Tuning an antibody Fv against a DUF7668 protein

The starting design is an antibody Fv that sits across a patch of strands, helices and loops on a DUF7668 domain-containing protein from Sphingomonadales. All structures and binding effects here are computed, not measured, and may be mistaken.

Target, possibly one domain of the protein: MAEKDDAEHPIPLEWRPLLTNVAAAFVEGDFGLERGIEGVAPVDAETQEWIAESIDAYGETLAPLDPTVWERSCYSWDGANNHWRLLVDLTTVAEPVSDLVLHARLSDTDPPMLTIYAVYVP

Starting design: VH: EVQLVESGGSVVQPGRALRLSCAASGITIRDVNMYWVRQAPGKGLEWLGVIRDGSSSTYYADSVKGRFTISRDNSKNTLYLQMNSLRIEDTAVYYCAKGGSDILSPGHPMDVWGQGTTVTVSS VL: QSVLTQPRSVSGSPGQSVTISCTGTSSKIKPGNFISWYQQHPGKAPKFMIYDVNYRPSGVPDRFSGSKSGNTASLIISGLQAEDEADYYCSSLAIGRTGVFGGGTQLTVL

Backbone model:
């Protein structure tokens, strides 16, 4: 059970496959998640454009997540908005842990829904 | 408790170099993003660059890219800004700042600032 | 030129509310998602006031709040006091960069 406190926590094992699938879709250039991922909301056009431009400006090619990204990736509870905020380090061909971060939100629902918020350098 | 103190500001001629220091106490600078920001007289704040927590990755504003270099010495808990090929428009108060470590503050909230050090580029 | 647009100045009377806007001028800026606000009194270093809508550091009064809509974020100061007279800057993430400041807003308390 994910914590609902003010602290940062490592991404739970049960959430990692979902996030790995999102990253894999981005590797294929599907920034809108148009092919669909169960448990993940579609990405609206403005956010899709922002993600694509952020990755292009970074100047490296995304790659499937290296297992070491989970060492620093984290979540925290946002009680004001009743969801978890997730920060997941992305992998590039040159960098197992890049400076690019996937920012996502996971709803406190059954089943939970992941929403992609941004990809950026923090 | 956390304090940042800049130093090294002076009057220099165009084309010269200058290195600024930012001594930190109450925090380990390796563990947080560290920023440089400047403010020209009578003007607004200008974001200059960042050195990332836990790594040596650096990112710079276009206005200083290629001329300025950010580094840190973790053993001295000190951040540096090396400024080369100084121009009159680099005249400013230079601040160092630390980023927050709270996940609820993604992006670049600069939560503690130094008092600034003044650089004047004049012939 | 700044890609975050703020009004040059705003004013208000003690006890009133003022709003300072911060609008991205490019699709490469999303201030409503990554906004932070800073207060600067003359001759002093900037002070971090607000992240996002309601994330205030300890010591910042709750009369300071934020809002966001589309590509615009706002700093709202209620119960205006004389010491609130200062310059206010928004900052946000920019694509291909890690940060940018708005041009600043001078708040005068009359």
């Amino acid at each position: 059970m994910a914590e609902k406190d003010d602290a940062e926590h490592p991404i739970p094992l049960e959430w990692r496959p979902l996030l790995t699938n999102v990253a894999a879709a981005f590797v294929e250039g599907d920034f809108g998640l148009e092919r669909g991922i169960e448990g993940v909301a579609p990405v609206d056009a403005e956010t899709q454009e922002w993600i694509a431009e952020s990755i292009d400006a970074y100047g490296e090619t995304l790659a499937p997540l290296d297992p070491t990204v989970w060492e620093r990736s984290c979540y925290s509870w946002d009680g004001a908005n009743n969801h978890w905020r997730l920060l997941v380090d992305l992998t590039t061909v040159a960098e197992p842990v890049s400076d690019l971060v996937l920012h996502a939100r996971l709803s406190d629902t059954d089943p939970p829904m992941l929403t992609i918020y941004a990809v950026y350098v923090p | 408790e956390v304090q940042l103190v800049e130093s090294g500001g002076s009057v220099v001629q165009p084309g010269r170099a200058l290195r600024l220091s930012c001594a930190a106490s109450g925090i380990t600078i390796r563990d947080v993003n560290m920023y440089w920001v400047r403010q020209a007289p009578g003007k607004g704040l200008e974001w200059l660059g960042v050195i990332r927590d836990g790594s040596s990755s650096t990112y710079y504003a276009d206005s200083v890219k290629g001329r300025f270099t950010i580094s840190r010495d973790n053993s001295k808990n000190t951040l540096y800004l090396q400024m080369n090929s100084l121009r009159i428009e680099d005249t400013a108060v230079y601040y160092c700042a630390k980023g927050g470590s709270d996940i609820l503050s993604p992006g670049h909230p600069m939560d503690v600032w130094g008092q600034g050090t003044t650089v004047t580029v004049s012939s | 030129q700044s890609v975050l647009t703020q009004p040059r100045s705003v004013s208000g009377s003690p006890g009133q509310s003022v709003t300072i806007s911060c609008t991205g001028t490019s699709s490469k800026i999303k201030p409503g998602n990554f906004i932070s606000w800073y207060q600067q009194h003359p001759g002093k270093a900037p002070k971090f006031m607000i992240y996002d809508v309601n994330y205030r550091p300890s010591g910042v009064p709750d009369r300071f709040s934020g809002s966001k809509s589309g590509n615009t974020a706002s700093l709202i100061i209620s119960g205006l006091q004389a010491e609130d007279e200062a310059d206010y800057y928004c900052s946000s993430l920019a694509i291909g960069r890690t940060g940018v400041f708005g041009g600043g807003t001078q708040l005068t308390v009359l």

Numbering is sequential along each chain, not by an antibody scheme. Binder residues are marked VH or VL, and unmarked residues belong to the target. CDR-H3 lies on the strands around Ser76 and Leu87, CDR-H2 meets Asp99 and the terminal Pro122, and VL covers Trp50, Tyr117 and Tyr120. Each variant is made from, and compared with, the best design so far.

The first variant is VH L104F + VH G107S, both in CDR-H3. The leucine rests on Ser76 and makes a backbone hydrogen bond to Arg85, while the glycine grazes Tyr120 and Pro122. Predicted affinity is higher, and both changes are kept. The phenylalanine contacts Tyr75, Ser76, Arg85, Leu86, Leu87 and His103, with the backbone bond now going to His103. The serine makes no lasting contact, so the ring's broader coverage of the strands is the likelier cause.

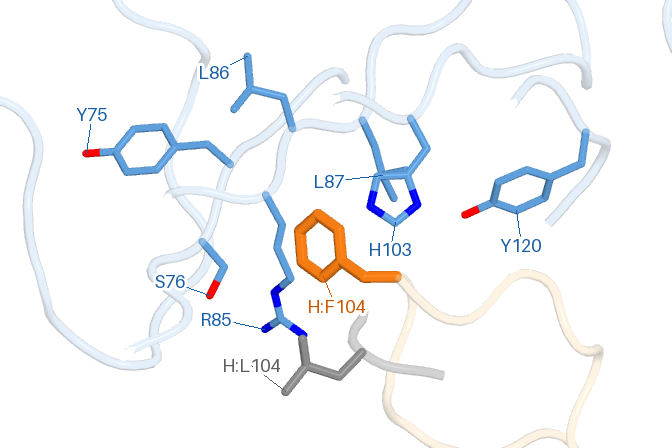
VH L104F near Tyr75, Arg85 and Leu87, with the old binder laid onto the new pose (old side chain gray, new orange, target residues blue). Each close-up shows one of several predicted models, with close polar atoms joined by dashes; a bond that most other predictions lack is treated as absent in the text.

VL K28D + VL I29V + VL K30R alters CDR-L1. VL Lys28 brushes Trp50 and Glu53, the isoleucine has no target partner, and VL Lys30 lies against Glu46 and Trp50 while pairing with Glu49. The set is predicted to be tolerated, with no clear gain, and is not kept. The aspartate and arginine touch the target only lightly, which suggests that the Glu49 salt bridge is dispensable.

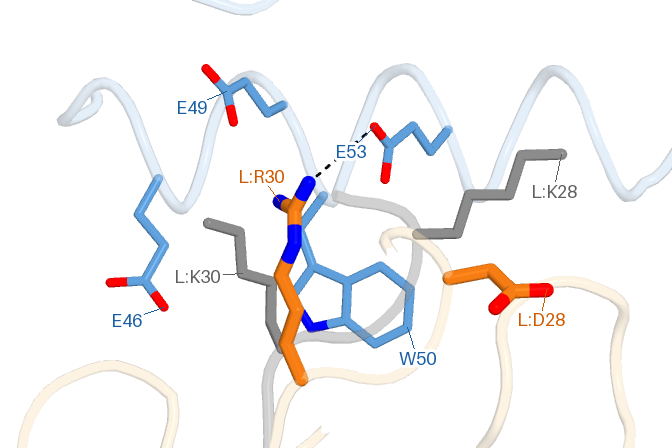
VL K30R and VL K28D beside Glu46, Glu49, Trp50 and Glu53.

Next is VH D53R + VL K28D + VL Y55K. In the best design so far, VH Asp53 holds no contact, VL Lys28 still brushes the helix, and VL Tyr55 in CDR-L2 hydrogen-bonds to Asn81. This variant is predicted to bind better, and all its changes carry forward. Of the new residues, only VH Arg53 reaches the target, grazing Glu8. Elsewhere, VH His108 gains packing and a hydrogen bond with Tyr120, and VH Phe104 trades His103 for Cys74, so the benefit may be indirect.

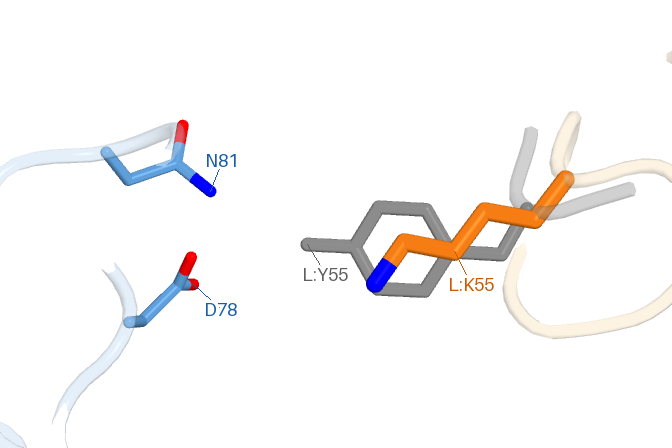
VL Y55K with Asp78 and Asn81.

VH F104L + VH P106Q replaces the ring spread over the strands and a CDR-H3 proline resting on Tyr117. The result is a large predicted loss. Leucine misses Leu86, glutamine lies against His103 instead of Tyr117, and VH His108 loses its hydrogen bond to Tyr120. Thinner packing and a looser loop could both contribute.

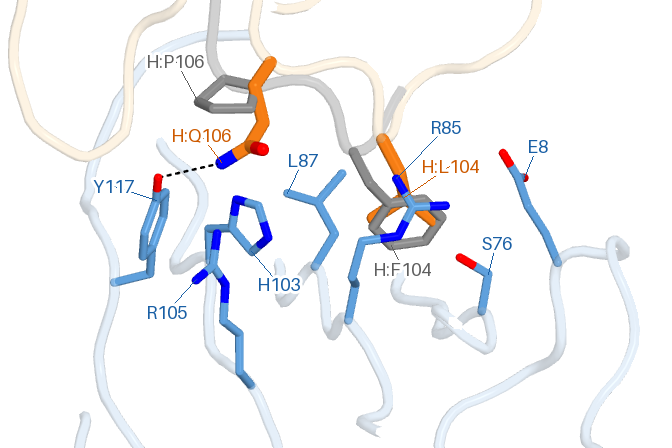
VH F104L and VH P106Q among Ser76, Leu87, His103 and Tyr117.

In VH S57A + VL L93S, the outgoing CDR-H2 serine hydrogen-bonds to Asp99 and the CDR-L3 leucine leans on Tyr120. Predicted affinity is lower. Both interactions vanish, the Fv shifts, and VH Tyr59 stops packing against Asp99 and Val121. Either original side chain may help hold the Fv in position.

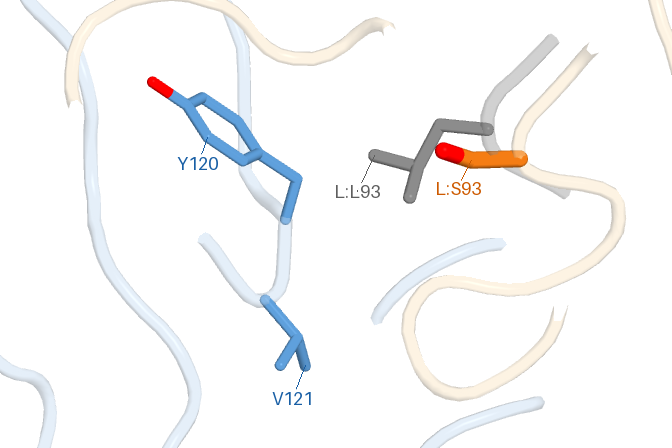
VL L93S next to Tyr120 and Val121.

VH R52K + VH P106G changes the proline on Tyr117 and a CDR-H2 arginine that forms a salt bridge with Asp99, bonds to the Pro122 backbone and sits near the positively charged Arg72. The pair is predicted to be damaging. Lysine keeps only the Pro122 bond, glycine gives up Tyr117, and VH His108 leaves Tyr120. Preserving the charge does not preserve the salt bridge, and glycine probably slackens CDR-H3.

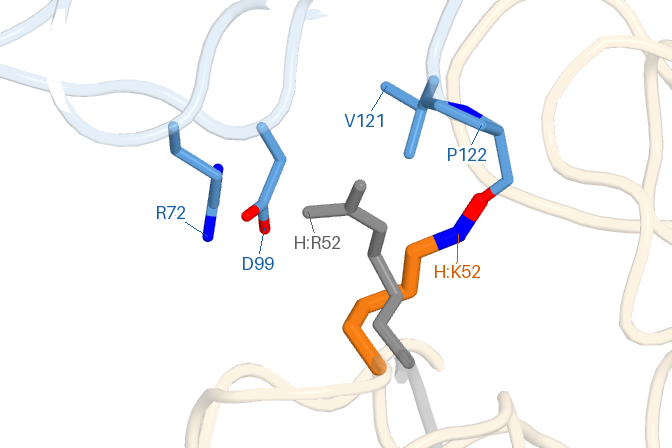
VH R52K with Arg72, Asp99, Val121 and Pro122.

VH S105A + VL D28G + VL R97Y involves a serine skimming Tyr120, an aspartate without a partner, and a CDR-L3 arginine lying on Tyr58. It is predicted to bind much worse. The tyrosine reaches Ala57, Tyr58, Leu100 and Val121, but VH His108 again disengages from Tyr120. That may outweigh the added packing, although the contacts do not clearly explain so large a drop.

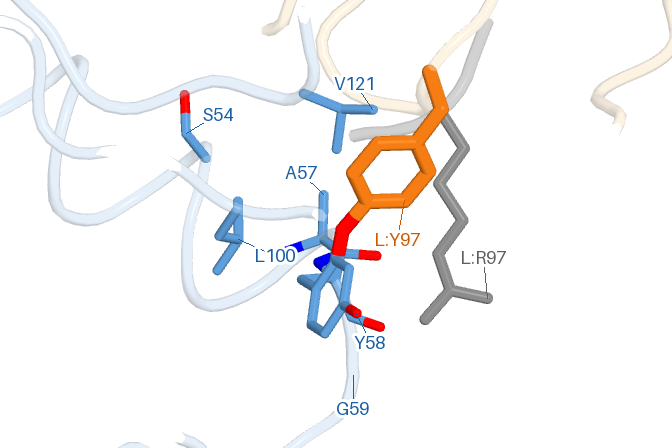
VL R97Y near Ala57, Tyr58, Leu100 and Val121.

With VH H108F + VL S27K + VL N33L, the histidine that bonds to Tyr120 and touches Pro122 is itself replaced. The serine grazes Glu53, and the asparagine hydrogen-bonds to Tyr117. A predicted loss follows. Phenylalanine retains the histidine's packing and lysine settles against Glu53, but the hydrogen bonds to both tyrosines disappear. These tyrosines seem to favor polar partners as well as nonpolar cover.

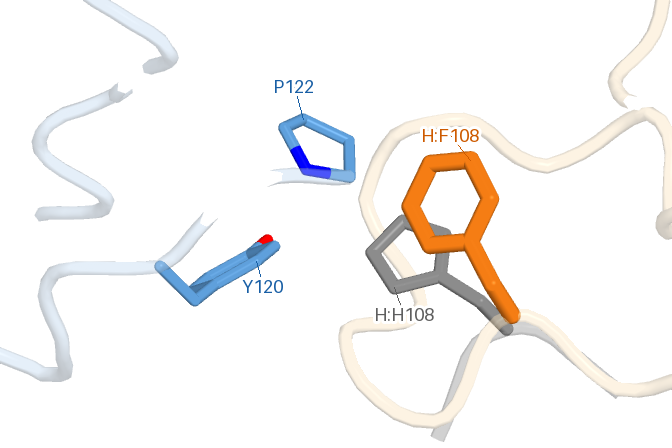
VH H108F beside Tyr120 and Pro122.

VH I103F + VH F104I swaps neighbors: an isoleucine on Glu8 and Leu87, and the ring covering the strands. Predicted affinity is much lower. The relocated ring finds no stable contact, VH Ile104 reaches only Leu87, and VH His108 loses Tyr120. The composition is unchanged, so the placement of these side chains appears to be what counts.

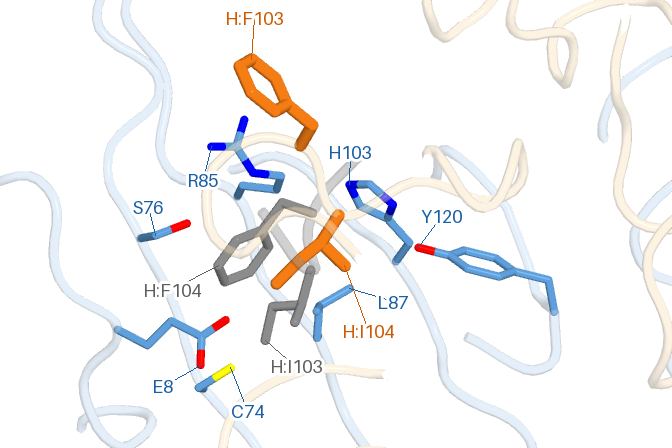
VH F104I and VH I103F among Glu8, Cys74, Arg85 and Leu87.

VH F104Y + VH H108F + VL G96M adds a hydroxyl to the ring on the strands, replaces the histidine at Tyr120, and enlarges a CDR-L3 glycine that skims Ala57. The combination is predicted to be highly damaging. The Fv cannot be placed reliably, so there are no contacts from which to infer a cause.

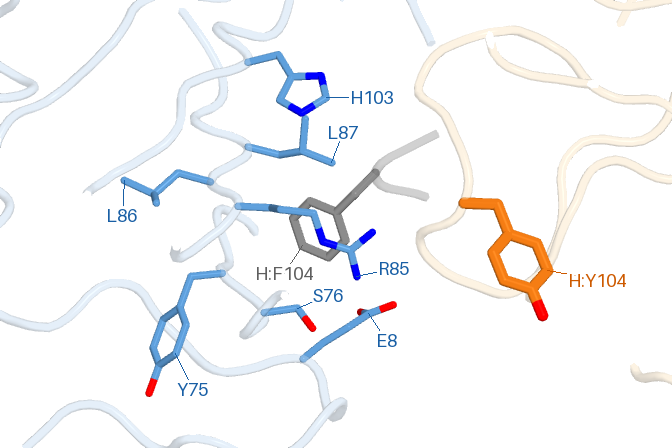
VH F104Y laid onto the earlier design's pose, near Tyr75, Ser76, Arg85 and Leu87.

VH R52V + VL S27H exchanges the arginine that engages Asp99 and Pro122 and the serine at the edge of Glu53. This variant is predicted to bind worse. Histidine gains a hydrogen bond to Glu53, but valine makes no lasting contact. It is probably too short to replace what the arginine supplies.

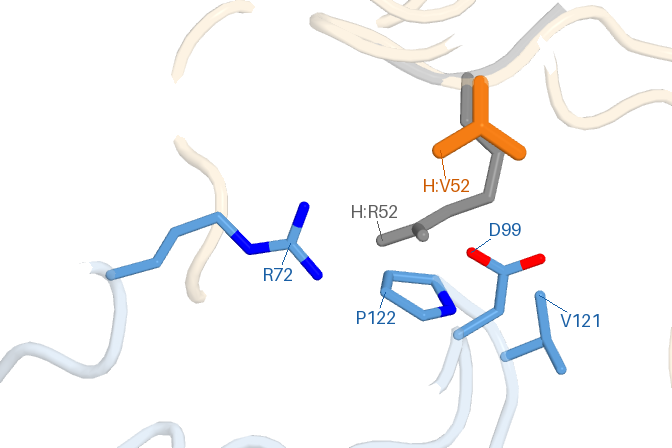
VH R52V with Arg72, Asp99, Val121 and Pro122.

VH R52L + VL K30R + VL T98S changes the same arginine, along with a lysine on Trp50 and a CDR-L3 threonine with no target partner. The set is predicted to be advantageous and becomes the best design so far. Leucine fits against Asp99 and Val121, VL Arg30 keeps Trp50 while bonding to Ser54, and the serine stays uninvolved. VL Arg97 also gains hydrogen bonds to the backbone of Val121 and Pro122. Leucine plausibly relieves repulsion from Arg72 while offering packing that valine lacks, though its share of the gain is not isolated.

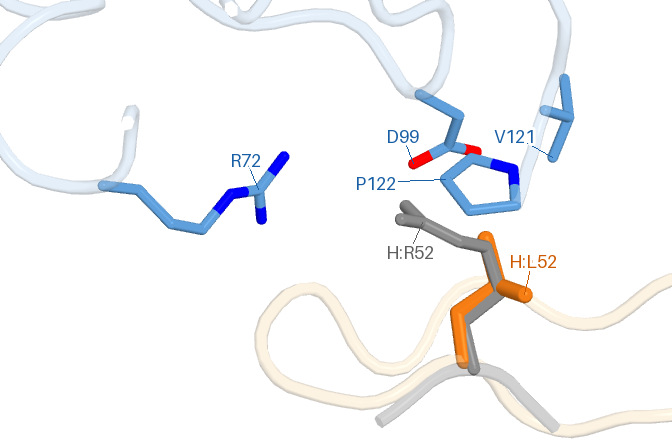
VH R52L with Arg72, Asp99, Val121 and Pro122.

In VH N33Y + VH D102P, the original CDR-H1 asparagine bonds to the Pro122 backbone and the CDR-H3 aspartate forms a salt bridge with Arg85. The predicted loss is large. Tyrosine rests on Pro122 and proline on Glu8, with neither polar link surviving. VH Phe104 also loses Tyr75 and Leu86, and VH His108 its Tyr120 bond, suggesting a disturbance along the loop.

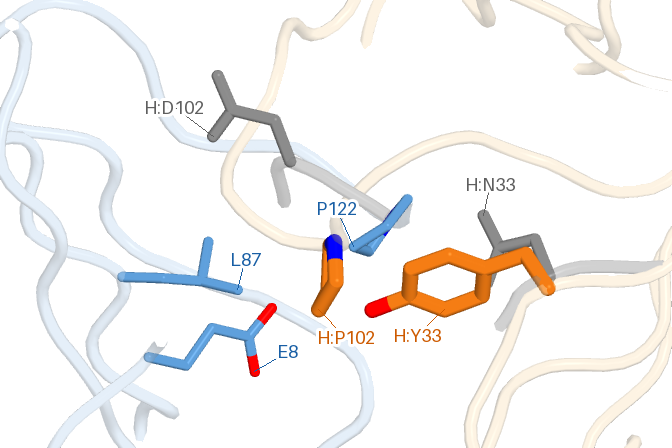
VH D102P and VH N33Y near Glu8, Leu87 and Pro122, with the old binder laid onto the new pose.

VH S101I + VH D102P + VH I103F rewrites a stretch whose residues, in order, brush Glu8, pair with Arg85, and lie on Glu8 and Leu87. Predicted affinity falls sharply. Phenylalanine contacts Glu8, Cys74 and Leu87, but the salt bridge is gone, and both VH His108 and VL Phe34 leave Tyr120. The added hydrophobic bulk apparently cannot make up for this.

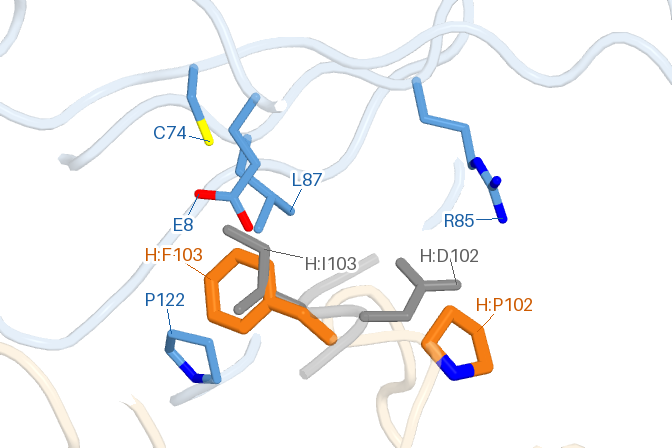
VH I103F and VH D102P among Glu8, Cys74, Arg85 and Leu87.

VH R53N + VH S57I + VH P106A replaces an arginine now paired with Glu8, the serine bonded to Asp99, and the proline on Tyr117. It is predicted to bind far worse, and no trustworthy pose emerges. Lost polar links and a more flexible CDR-H3 are possible reasons, but remain guesses.

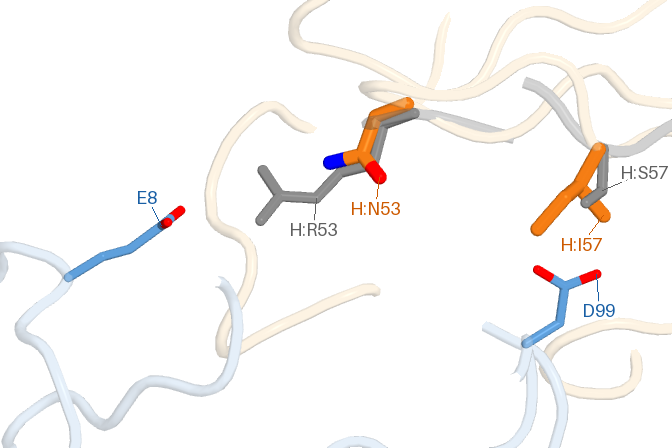
VH S57I and VH R53N laid onto the earlier design's pose, beside Glu8 and Asp99.

VH S57Y + VH Y59F + VL I95Y changes CDR-H2 residues whose hydroxyls bond to Asp99, plus a CDR-L3 isoleucine against Glu53. Predicted affinity is far lower. The Fv shifts, with VH Tyr57 on Tyr58 and VL Tyr95 on Trp50, Ser54 and Ala118. Those Asp99 bonds and the Arg85 salt bridge are lost, which likely costs more than the new packing returns.

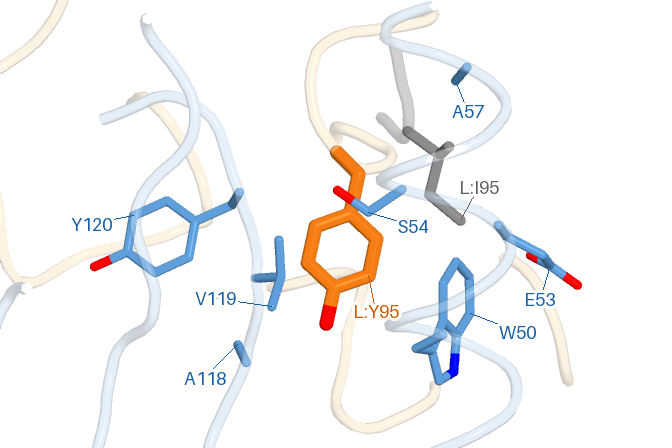
VL I95Y near Trp50, Glu53, Ser54 and Ala118.

VH F104Y + VH P106Y + VL S27D alters the ring on the strands, the proline on Tyr117, and a serine in light contact with Trp50 and Glu53. It brings a large predicted loss. The modelled placement is too uncertain to show why, though crowding around CDR-H3 is conceivable.

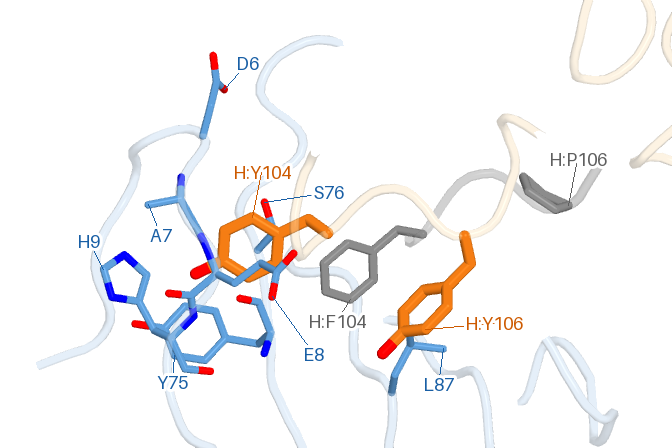
VH F104Y and VH P106Y laid onto the earlier design's pose, near Glu8, Tyr75, Ser76 and Leu87.

The best design overall carries VH R52L + VH D53R + VH L104F + VH G107S + VL K28D + VL K30R + VL Y55K + VL T98S. It is predicted to bind much better than the start, and its interface is modelled with confidence.

Final design: VH: EVQLVESGGSVVQPGRALRLSCAASGITIRDVNMYWVRQAPGKGLEWLGVILRGSSSTYYADSVKGRFTISRDNSKNTLYLQMNSLRIEDTAVYYCAKGGSDIFSPSHPMDVWGQGTTVTVSS VL: QSVLTQPRSVSGSPGQSVTISCTGTSSDIRPGNFISWYQQHPGKAPKFMIYDVNKRPSGVPDRFSGSKSGNTASLIISGLQAEDEADYYCSSLAIGRSGVFGGGTQLTVL

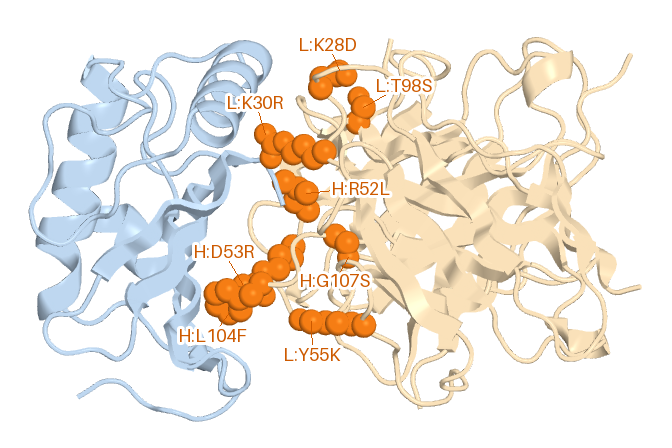
The whole final complex, with the target pale blue, the binder pale orange and side chains that differ from the start as orange spheres.

Because the changes all come in groups, preferences at single positions are inferences. The predictions favor a CDR-H3 with phenylalanine at VH 104 covering the strands around Ser76 and Leu87, supported by isoleucine at VH 103, aspartate at VH 102 paired with Arg85, and proline at VH 106 on Tyr117. They also favor histidine at VH 108, whose hydrogen bond to Tyr120 disappears in many variants with predicted losses.

Around that core, the predictions favor hydroxyls facing Asp99 from VH Ser55, VH Ser57 and VH Tyr59, leucine at VH 52, and arginine at VH 53 opposite Glu8. VH Asn33 and VL Arg97 supply hydrogen bonds to the target's terminal backbone, while VL Arg30 and VL Pro31 cover Trp50, and VL Phe34 covers Tyr117 and Tyr120. The predictions argue against moving or replacing the VH 104 ring, removing the VH 106 proline, introducing proline at VH 102, and giving up polar links merely to add bulk.